# Nanobody side chains against a DUF1844 protein

The target is a DUF1844 domain-containing protein from a Planctomycetaceae bacterium.

Target sequence: MTDETQPTSSEGADEAEARRRDLENLPPPRFETLIQILSTQAVVALGMVPGPNGEVTREMPLARHFIDLLAILEEKTKGNRTPEENRNIDTALHELRIAFTHTSNQLKK

Starting nanobody, numbered sequentially along the chain: QVQLQESGGGLVQAGGSLRLSCAASGSISDILFMTWYRQAPGKQREWVATMAGSGMTYYASSVEGRFTLSRDNAKNTVYLQMNSLKPEDTAVYYCNLLDSVREYWGQGTQVTVSS

In silico complex, binder last:
């Protein structure tokens, strides 16, 4: 006898449908998509955007981790990027580093 | 120094549309993030949408598909296009801007959606 599965069954079907739609609409596999993936995780960890559960949290070591990963991507791809790709990764690193410093300063207050 | 001015609020019927503007004045050399928040009477301020300087946009689930961010760099203005408005969207909407120096807030613009 199943009692708890009915709400999750209906909600699970809605979530499965949403998941299927997400998989059908994946962003193109381009350099900018890598930047977007890492940047999104950093802004979530900075608490500038709510996470997947809808909660806003600040996890500064995690934010630093994703910013550092983006910096590694920038370093390892030097000389192998289009001018637009150069601007995209330079802009992303710049804004995330300043957001990190701003958030750190607010937490110390 | 940067000053933010919101506009475009007002009274609208449910299902209608409004376009909010957030115009930044002063010397803006490095806009990093622009965020809209809203606050209904007696409630906590709620995140609505964020645009990064890179152009990446993020939306609260309650507004995704109905609200769209855009920007006009020549006018130093960010827009929030609000379609299919619901009474639950009634709130004062605030623009927040983070540049390379500090965080700025606008004074807010009232949006009222009647049923």
């Amino acid at each position: 006898m199943t009692d708890e599965t009915q709400p999750t069954s209906s909600e699970g079907a809605d979530e499965a449908e949403a998941r299927r739609r997400d998989l059908e609409n994946l962003p193109p596999p381009r350099f900018e998509t890598l930047i977007q993936i890492l940047s999104t995780q950093a802004v979530v960890a900075l608490g500038m955007v709510p996470g997947p559960n809808g909660e806003v949290t600040r996890e500064m070591p995690l934010a630093r981790h994703f910013i550092d990963l983006l910096a590694i991507l920038e370093e390892k791809t030097k000389g192998n990027r289009t001018p637009e790709e150069n601007r995209n990764i330079d802009t992303a690193l710049h804004e995330l580093r300043i957001a990190f410093t701003h958030t750190s300063n607010q937490l110390k207050k | 120094q940067v000053q933010l001015q919101e506009s475009g609020g007002g009274l609208v019927q449910a299902g209608g549309s409004l376009r909010l503007s957030c115009a930044a004045s002063g010397s803006i050399s490095d806009i990093l993030f622009m965020t809209w928040y809203r606050q209904a009477p007696g409630k906590q301020r709620e995140w609505v949408a964020t645009m990064a300087g890179s152009g990446m946009t993020y939306y609260a689930s309650s507004v995704e598909g109905r609200f769209t961010l855009s920007r006009d760099n020549a006018k130093n203005t960010v827009y929030l296009q609000m379609n299919s408005l619901k009474p639950e969207d009634t709130a004062v909407y605030y623009c927040n801007l983070l540049d390379s120096v500090r965080e700025y807030w606008g004074q807010g613009t009232q949006v009222t959606v009647s049923s």

All structures and outcomes here come from computational prediction rather than measurement, and real binding may differ.

## CDR1 and CDR3 along the target's H94–H102 helix

The first candidate combines D30E in CDR1 with S100H and E103I in CDR3. The old residues sit at the rim of the interface, where D30 grazes the target's H94 and I98, S100 its I98, and E103 its H102 and Q106. Predicted affinity decreases sharply from the starting design, our initial parent. No reliable binding pose emerges, and such light contacts do little to explain the loss or single out a swap.

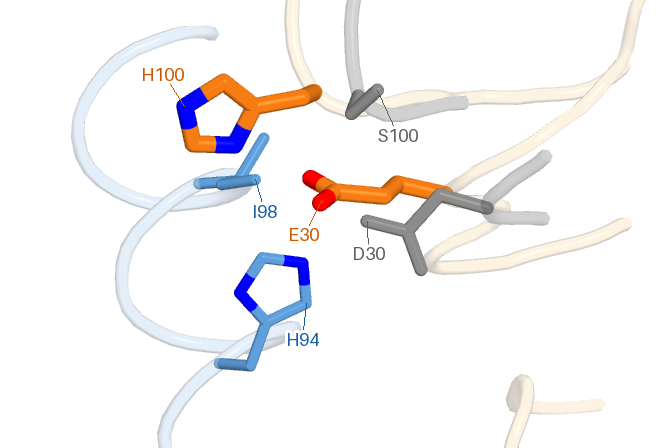
S100H and D30E near the target's H94 and I98, overlaid on the parent's pose, with old side chains gray, new ones orange and target residues blue. Here and below, any dashes link polar atoms that lie close in one sampled model; only those that persist from model to model count as bonds in the text.

F33T replaces a CDR1 ring that lies against the target's V43, M48 and E95. The modelled interaction gets weaker. Threonine only brushes M48, and although the binder's L32 picks up the target's A99, both L32 and the G53 backbone lose their hold on E95. A small side chain probably cannot span this patch or keep its neighbours seated.

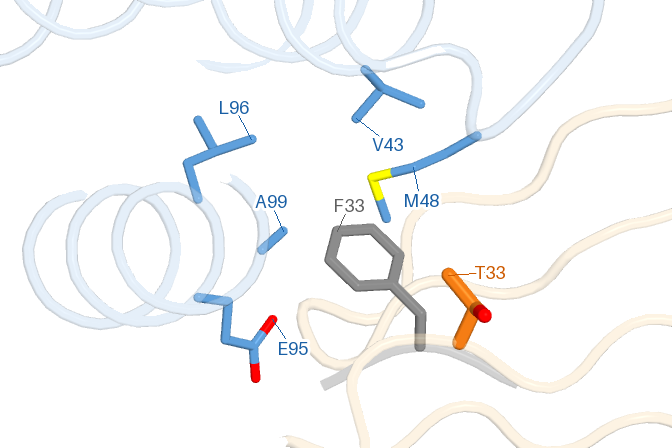
F33T among the target's V43, M48, E95, L96 and A99.

## Around the target's E95 and I98

In CDR2, G53S adds a side chain where the glycine backbone hydrogen-bonds to the target's E95. Predicted affinity is essentially unchanged, so the parent stays. Serine keeps the backbone bond and adds one from its hydroxyl, while the binder's T50 loses touch with the target's V49. The two effects may cancel, or the new bond may be worth little over one to water.

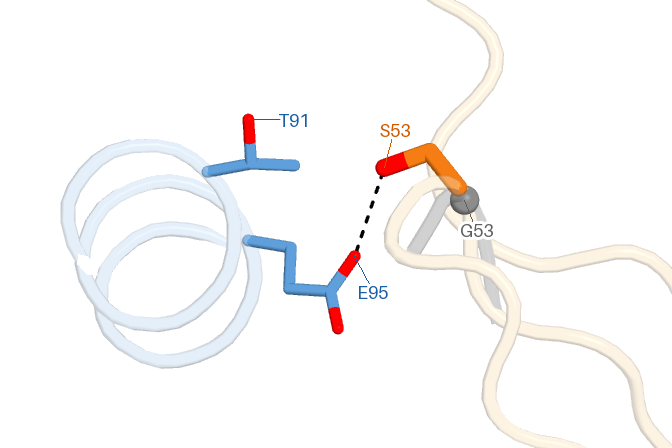
G53S beside the target's T91 and E95.

D99M changes a CDR3 aspartate that only skims the target's I98. The result is a predicted loss. Methionine finds no lasting contact, so a nonpolar group is added with nothing to bury it against. The aspartate may also help shape the loop, though the contacts leave the cause open.

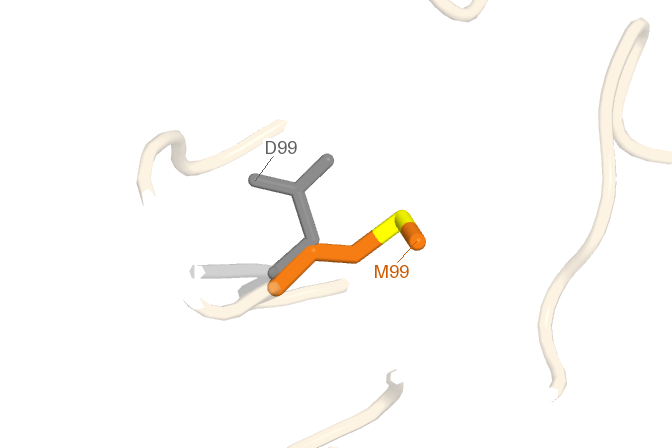
D99M, with the parent overlaid on the new pose and no target residue near enough to draw.

## From the target's H102 across to V43

L98S shortens the CDR3 leucine that rests against the target's H102. Here the modelled interaction gets much weaker. Serine makes no stable contact, the nanobody shifts, and its L32 comes away from the target's E95. The leucine seems to act as a prop whose nonpolar bulk positions the rest of the binding surface.

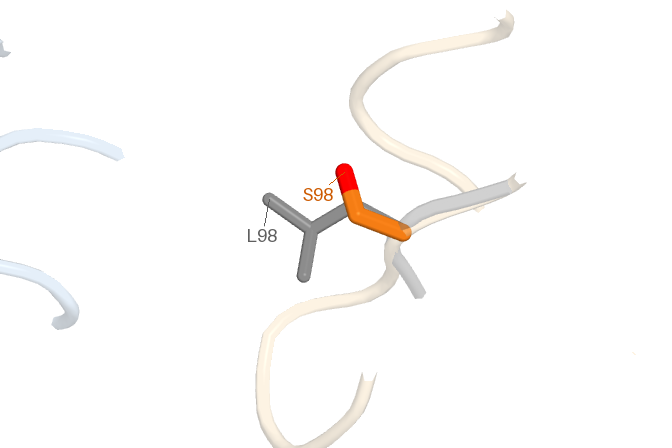
L98S, with the parent overlaid on the new pose and no target residue within drawing range.

The next candidate carries F33Y, S54K and Y58Q. In the parent, F33 covers the target's V43, M48 and E95, S54 hydrogen-bonds to E95 through both backbone and side chain, and Y58 lies against T40 and V49 while hydrogen-bonding to T40. A large predicted loss follows, with no convincing placement of the nanobody. Lysine might look like a partner for E95, but it gives up serine's short-range geometry, while the other swaps add a hydroxyl at a largely nonpolar patch and remove a ring. Any of these could be responsible.

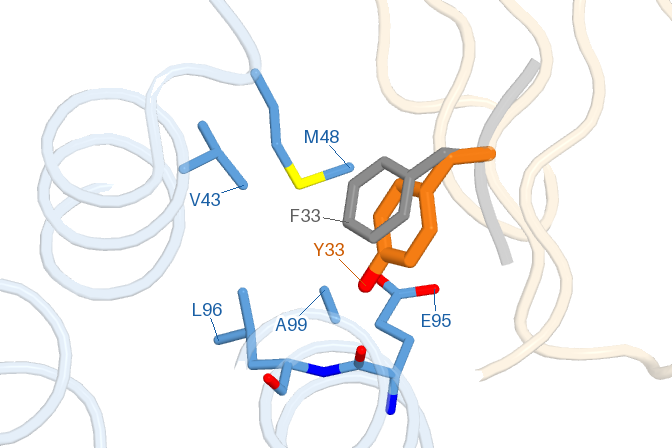
F33Y overlaid on the parent's pose, with the target's V43, M48, E95, L96 and A99.

## The flanks at the target's H94 and Q36

L32R puts a charge on the CDR1 position that leans against the target's E95 and I98. The modelled interaction is about as strong as before, and the parent is retained. Arginine keeps those contacts and adds a hydrogen bond to the target's H94. Its aliphatic stem probably stands in for leucine, while the bond at its flexible tip brings little net benefit.

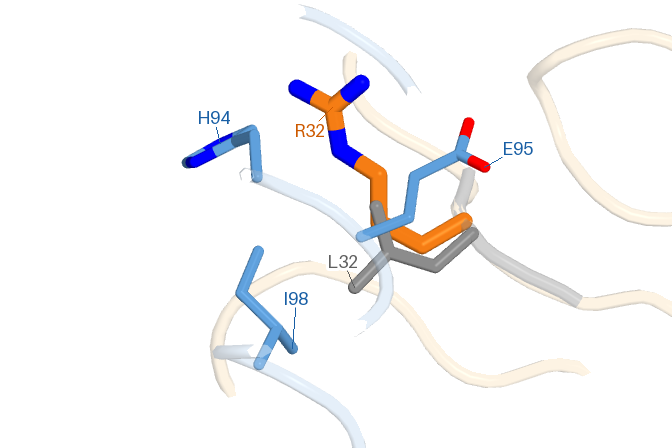
L32R alongside the target's H94, E95 and I98.

On the other flank, M56E replaces a CDR2 methionine lying across the target's Q36 and S39. Predicted affinity decreases steeply, and the complex has no dependable pose. Those target residues are polar but neutral, so a likely reason is that glutamate would shed water without finding a positive partner.

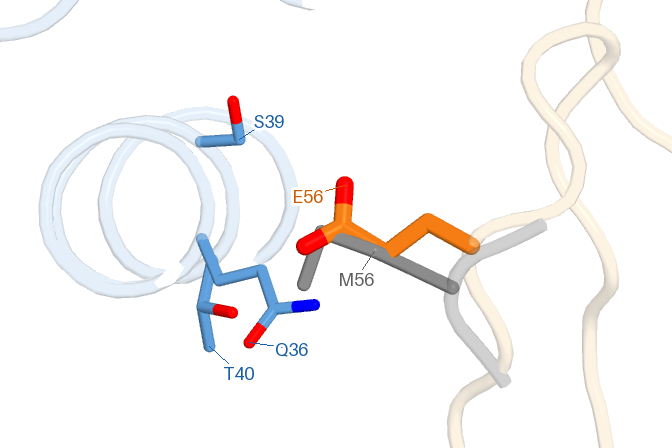
M56E next to the target's Q36, S39 and T40.

## CDR2 and the patch between the helices

S54Y, Y58F and D99P come as a set. The binder's S54 hydrogen-bonds to the target's E95, Y58 bonds to T40 and covers V49, and D99 lightly touches I98. The modelled interaction gets far weaker, leaving the nanobody's position uncertain. Crowding near E95, removal of the hydroxyl that can bond to T40, and a stiffened CDR3 are all plausible causes that this candidate cannot separate.

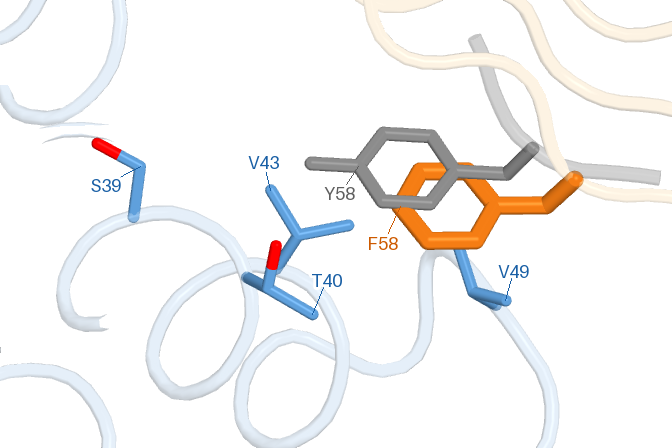
Y58F with the target's S39, T40, V43 and V49.

Another candidate joins F33G with A52P and G53P. F33 normally fills the space by the target's V43, M48 and E95, while A52 just reaches E95 and G53 bonds to it through the backbone. The predicted loss is severe, and no trustworthy pose remains. Glycine removes the ring, proline at 53 has no amide hydrogen to donate, and consecutive prolines could distort CDR2, so the blame may be shared.

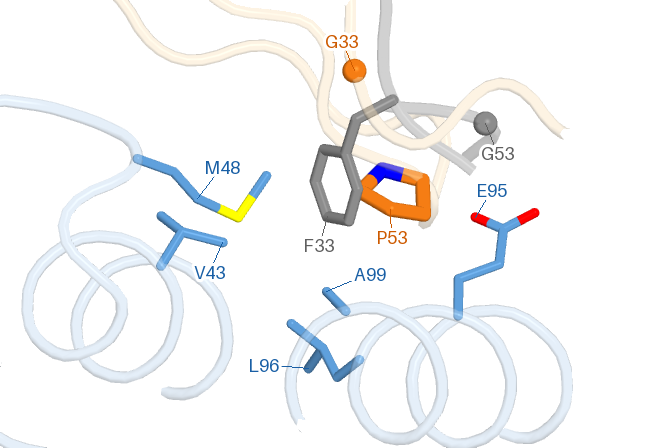
F33G and G53P, with the target's V43, M48, E95, L96 and A99.

F33L alone keeps a hydrophobic side chain against the target's V43, M48 and E95. Predicted affinity decreases greatly, with no well-defined binding mode. Taken with F33T, this suggests that the site needs the breadth and flat shape of the ring. The contacts do not explain why leucine fares worse than threonine.

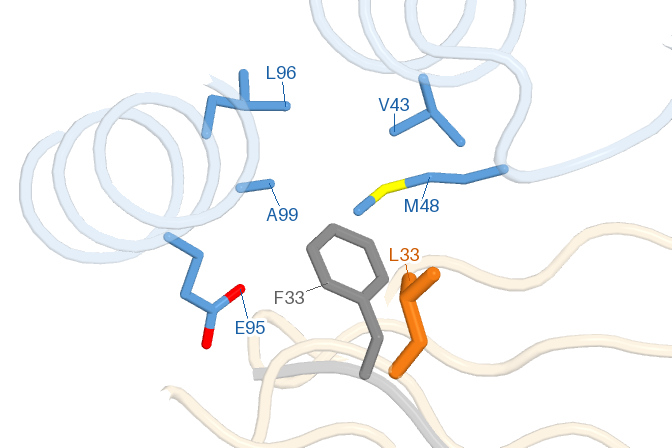
F33L facing the target's V43, M48, E95, L96 and A99.

## CDR1 and CDR2 flanks and the CDR3 loop

L32I, M56I and R102G are made together. The binder's L32 sits against the target's E95 and I98, M56 sits against Q36 and S39, and R102 has no persistent contact. The modelled interaction gets stronger, and this candidate becomes the parent. I32 keeps leucine's partners, I56 retains only Q36, and G102 stays clear of the target, while the binder's T50 loses V49. The contacts do not account for the gain. Less flexible isoleucines or a more accommodating CDR3 might, but no swap can be credited individually.

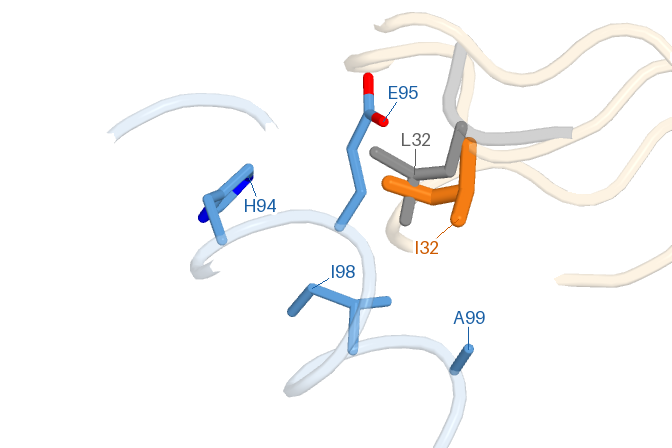
L32I against the target's H94, E95, I98 and A99.

On this new parent, L98V trims the leucine that meets the target's H102. That brings a predicted loss. Valine still reaches H102, and the binder's F33, T50 and S100 gain contact with the target's A99, V49 and I98 respectively, but the G53 backbone bond to E95 disappears. A shorter prop may let the nanobody settle differently at that bond's expense. Extra contacts need not mean a better fit.

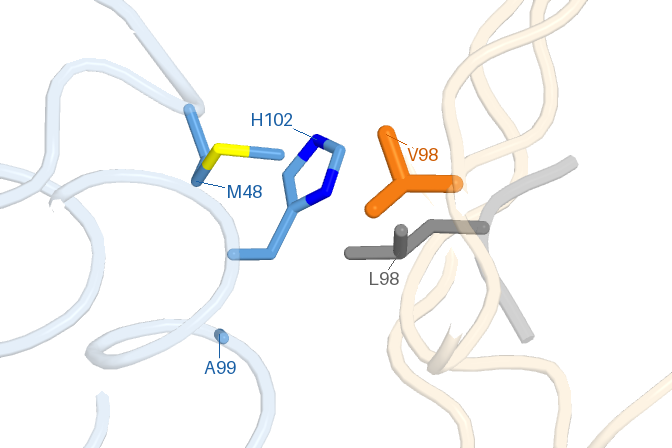
L98V near the target's M48, A99 and H102.

L98K offers a longer, charged side chain in place of the same leucine against the target's H102. Predicted affinity decreases. Lysine leaves H102 and lies against the target's M48, which cannot neutralize its charge. Serine, valine and lysine together suggest that this position needs both leucine's reach and its nonpolar tip.

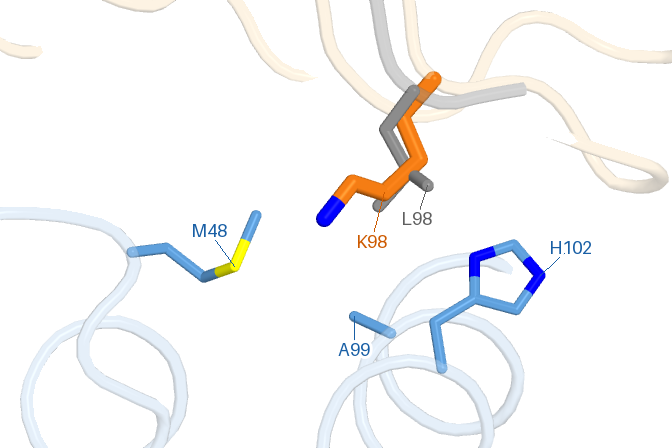
L98K with the target's M48, A99 and H102.

## CDR1 and its surroundings

M34E alters a CDR1 residue with no sustained target contact. The result is a predicted gain, and the swap is carried into the parent. Glutamate does not engage the target either, but the neighbouring F33 now lies steadily against the target's E95 and A99, and the binder's T50 regains V49. The effect is probably indirect, perhaps a reseating of CDR1, although L98V gains similar contacts without benefit. Position 34 usually faces a nanobody's core, so a charge here would need checking for its effect on folding.

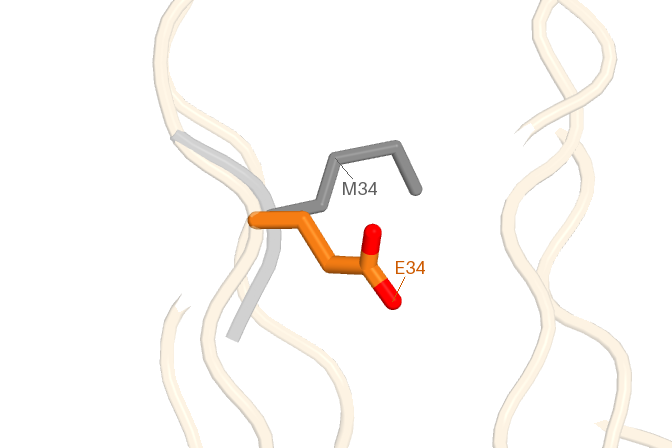
M34E, with no target residue close enough to draw.

I32T, F33V and Y58N are then combined. In the parent, I32 touches the target's E95 and I98, F33 spans V43, M48, E95 and A99, and Y58 covers T40, V43 and V49 with a hydrogen bond to T40. The modelled interaction gets drastically weaker, and the nanobody cannot be placed with confidence. Losing both rings and part of the nonpolar surface at 32 probably strips the interface's centre, though the separate costs are unknown.

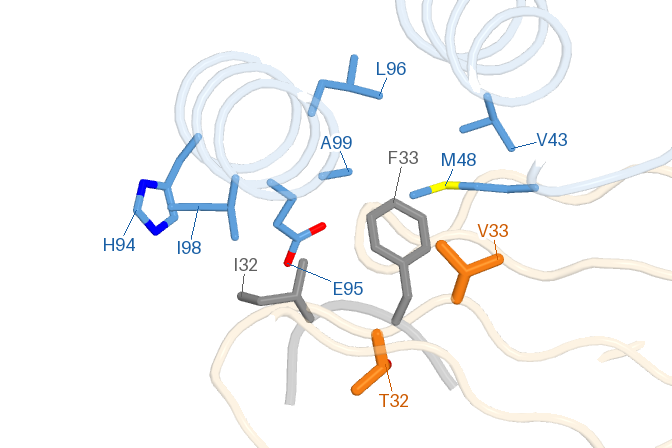
F33V and I32T with the target's V43, M48, H94, E95, I98 and A99.

## What this target wants

The best design overall carries L32I, M34E, M56I and R102G. Its interface is modelled with confidence, and its predicted affinity is far above that of the start.

Final nanobody: QVQLQESGGGLVQAGGSLRLSCAASGSISDIIFETWYRQAPGKQREWVATMAGSGITYYASSVEGRFTLSRDNAKNTVYLQMNSLKPEDTAVYYCNLLDSVGEYWGQGTQVTVSS

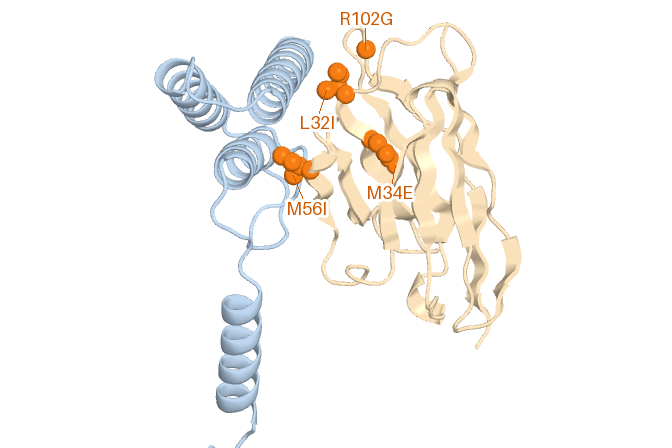
The whole final complex, with the target pale blue, the nanobody pale orange and the side chains that differ from the start as orange spheres.

The predictions favor a nonpolar centre on the binder, with phenylalanine at 33 against the target's V43, M48, E95 and A99, and leucine at 98 against A99 and H102. The binder's Y58 covers the target's T40, V43 and V49 and bonds to T40, though it is never varied alone. Its W47 and T50, both untested, meet the target's V49–P50 loop.

For polar contacts, the favored design has small residues at 53 and 54 hydrogen-bonding to the target's E95, and E103 bonding to its H102. On the flanks, position 32 accepts leucine, isoleucine or arginine along the target's E95 and I98, while 56 suits an uncharged, nonpolar side chain by Q36. Positions 34 and 102 change in the improved designs without touching the target, so residues behind the interface deserve attention too.

The predictions argue against shrinking F33, shortening or charging L98, and placing glutamate at 56 or methionine at 99. Prolines in CDR2 and bulky residues at 54 are suspect, though seen only in combination. Added hydrogen bonds at 32 and 53 bring no predicted gain by themselves.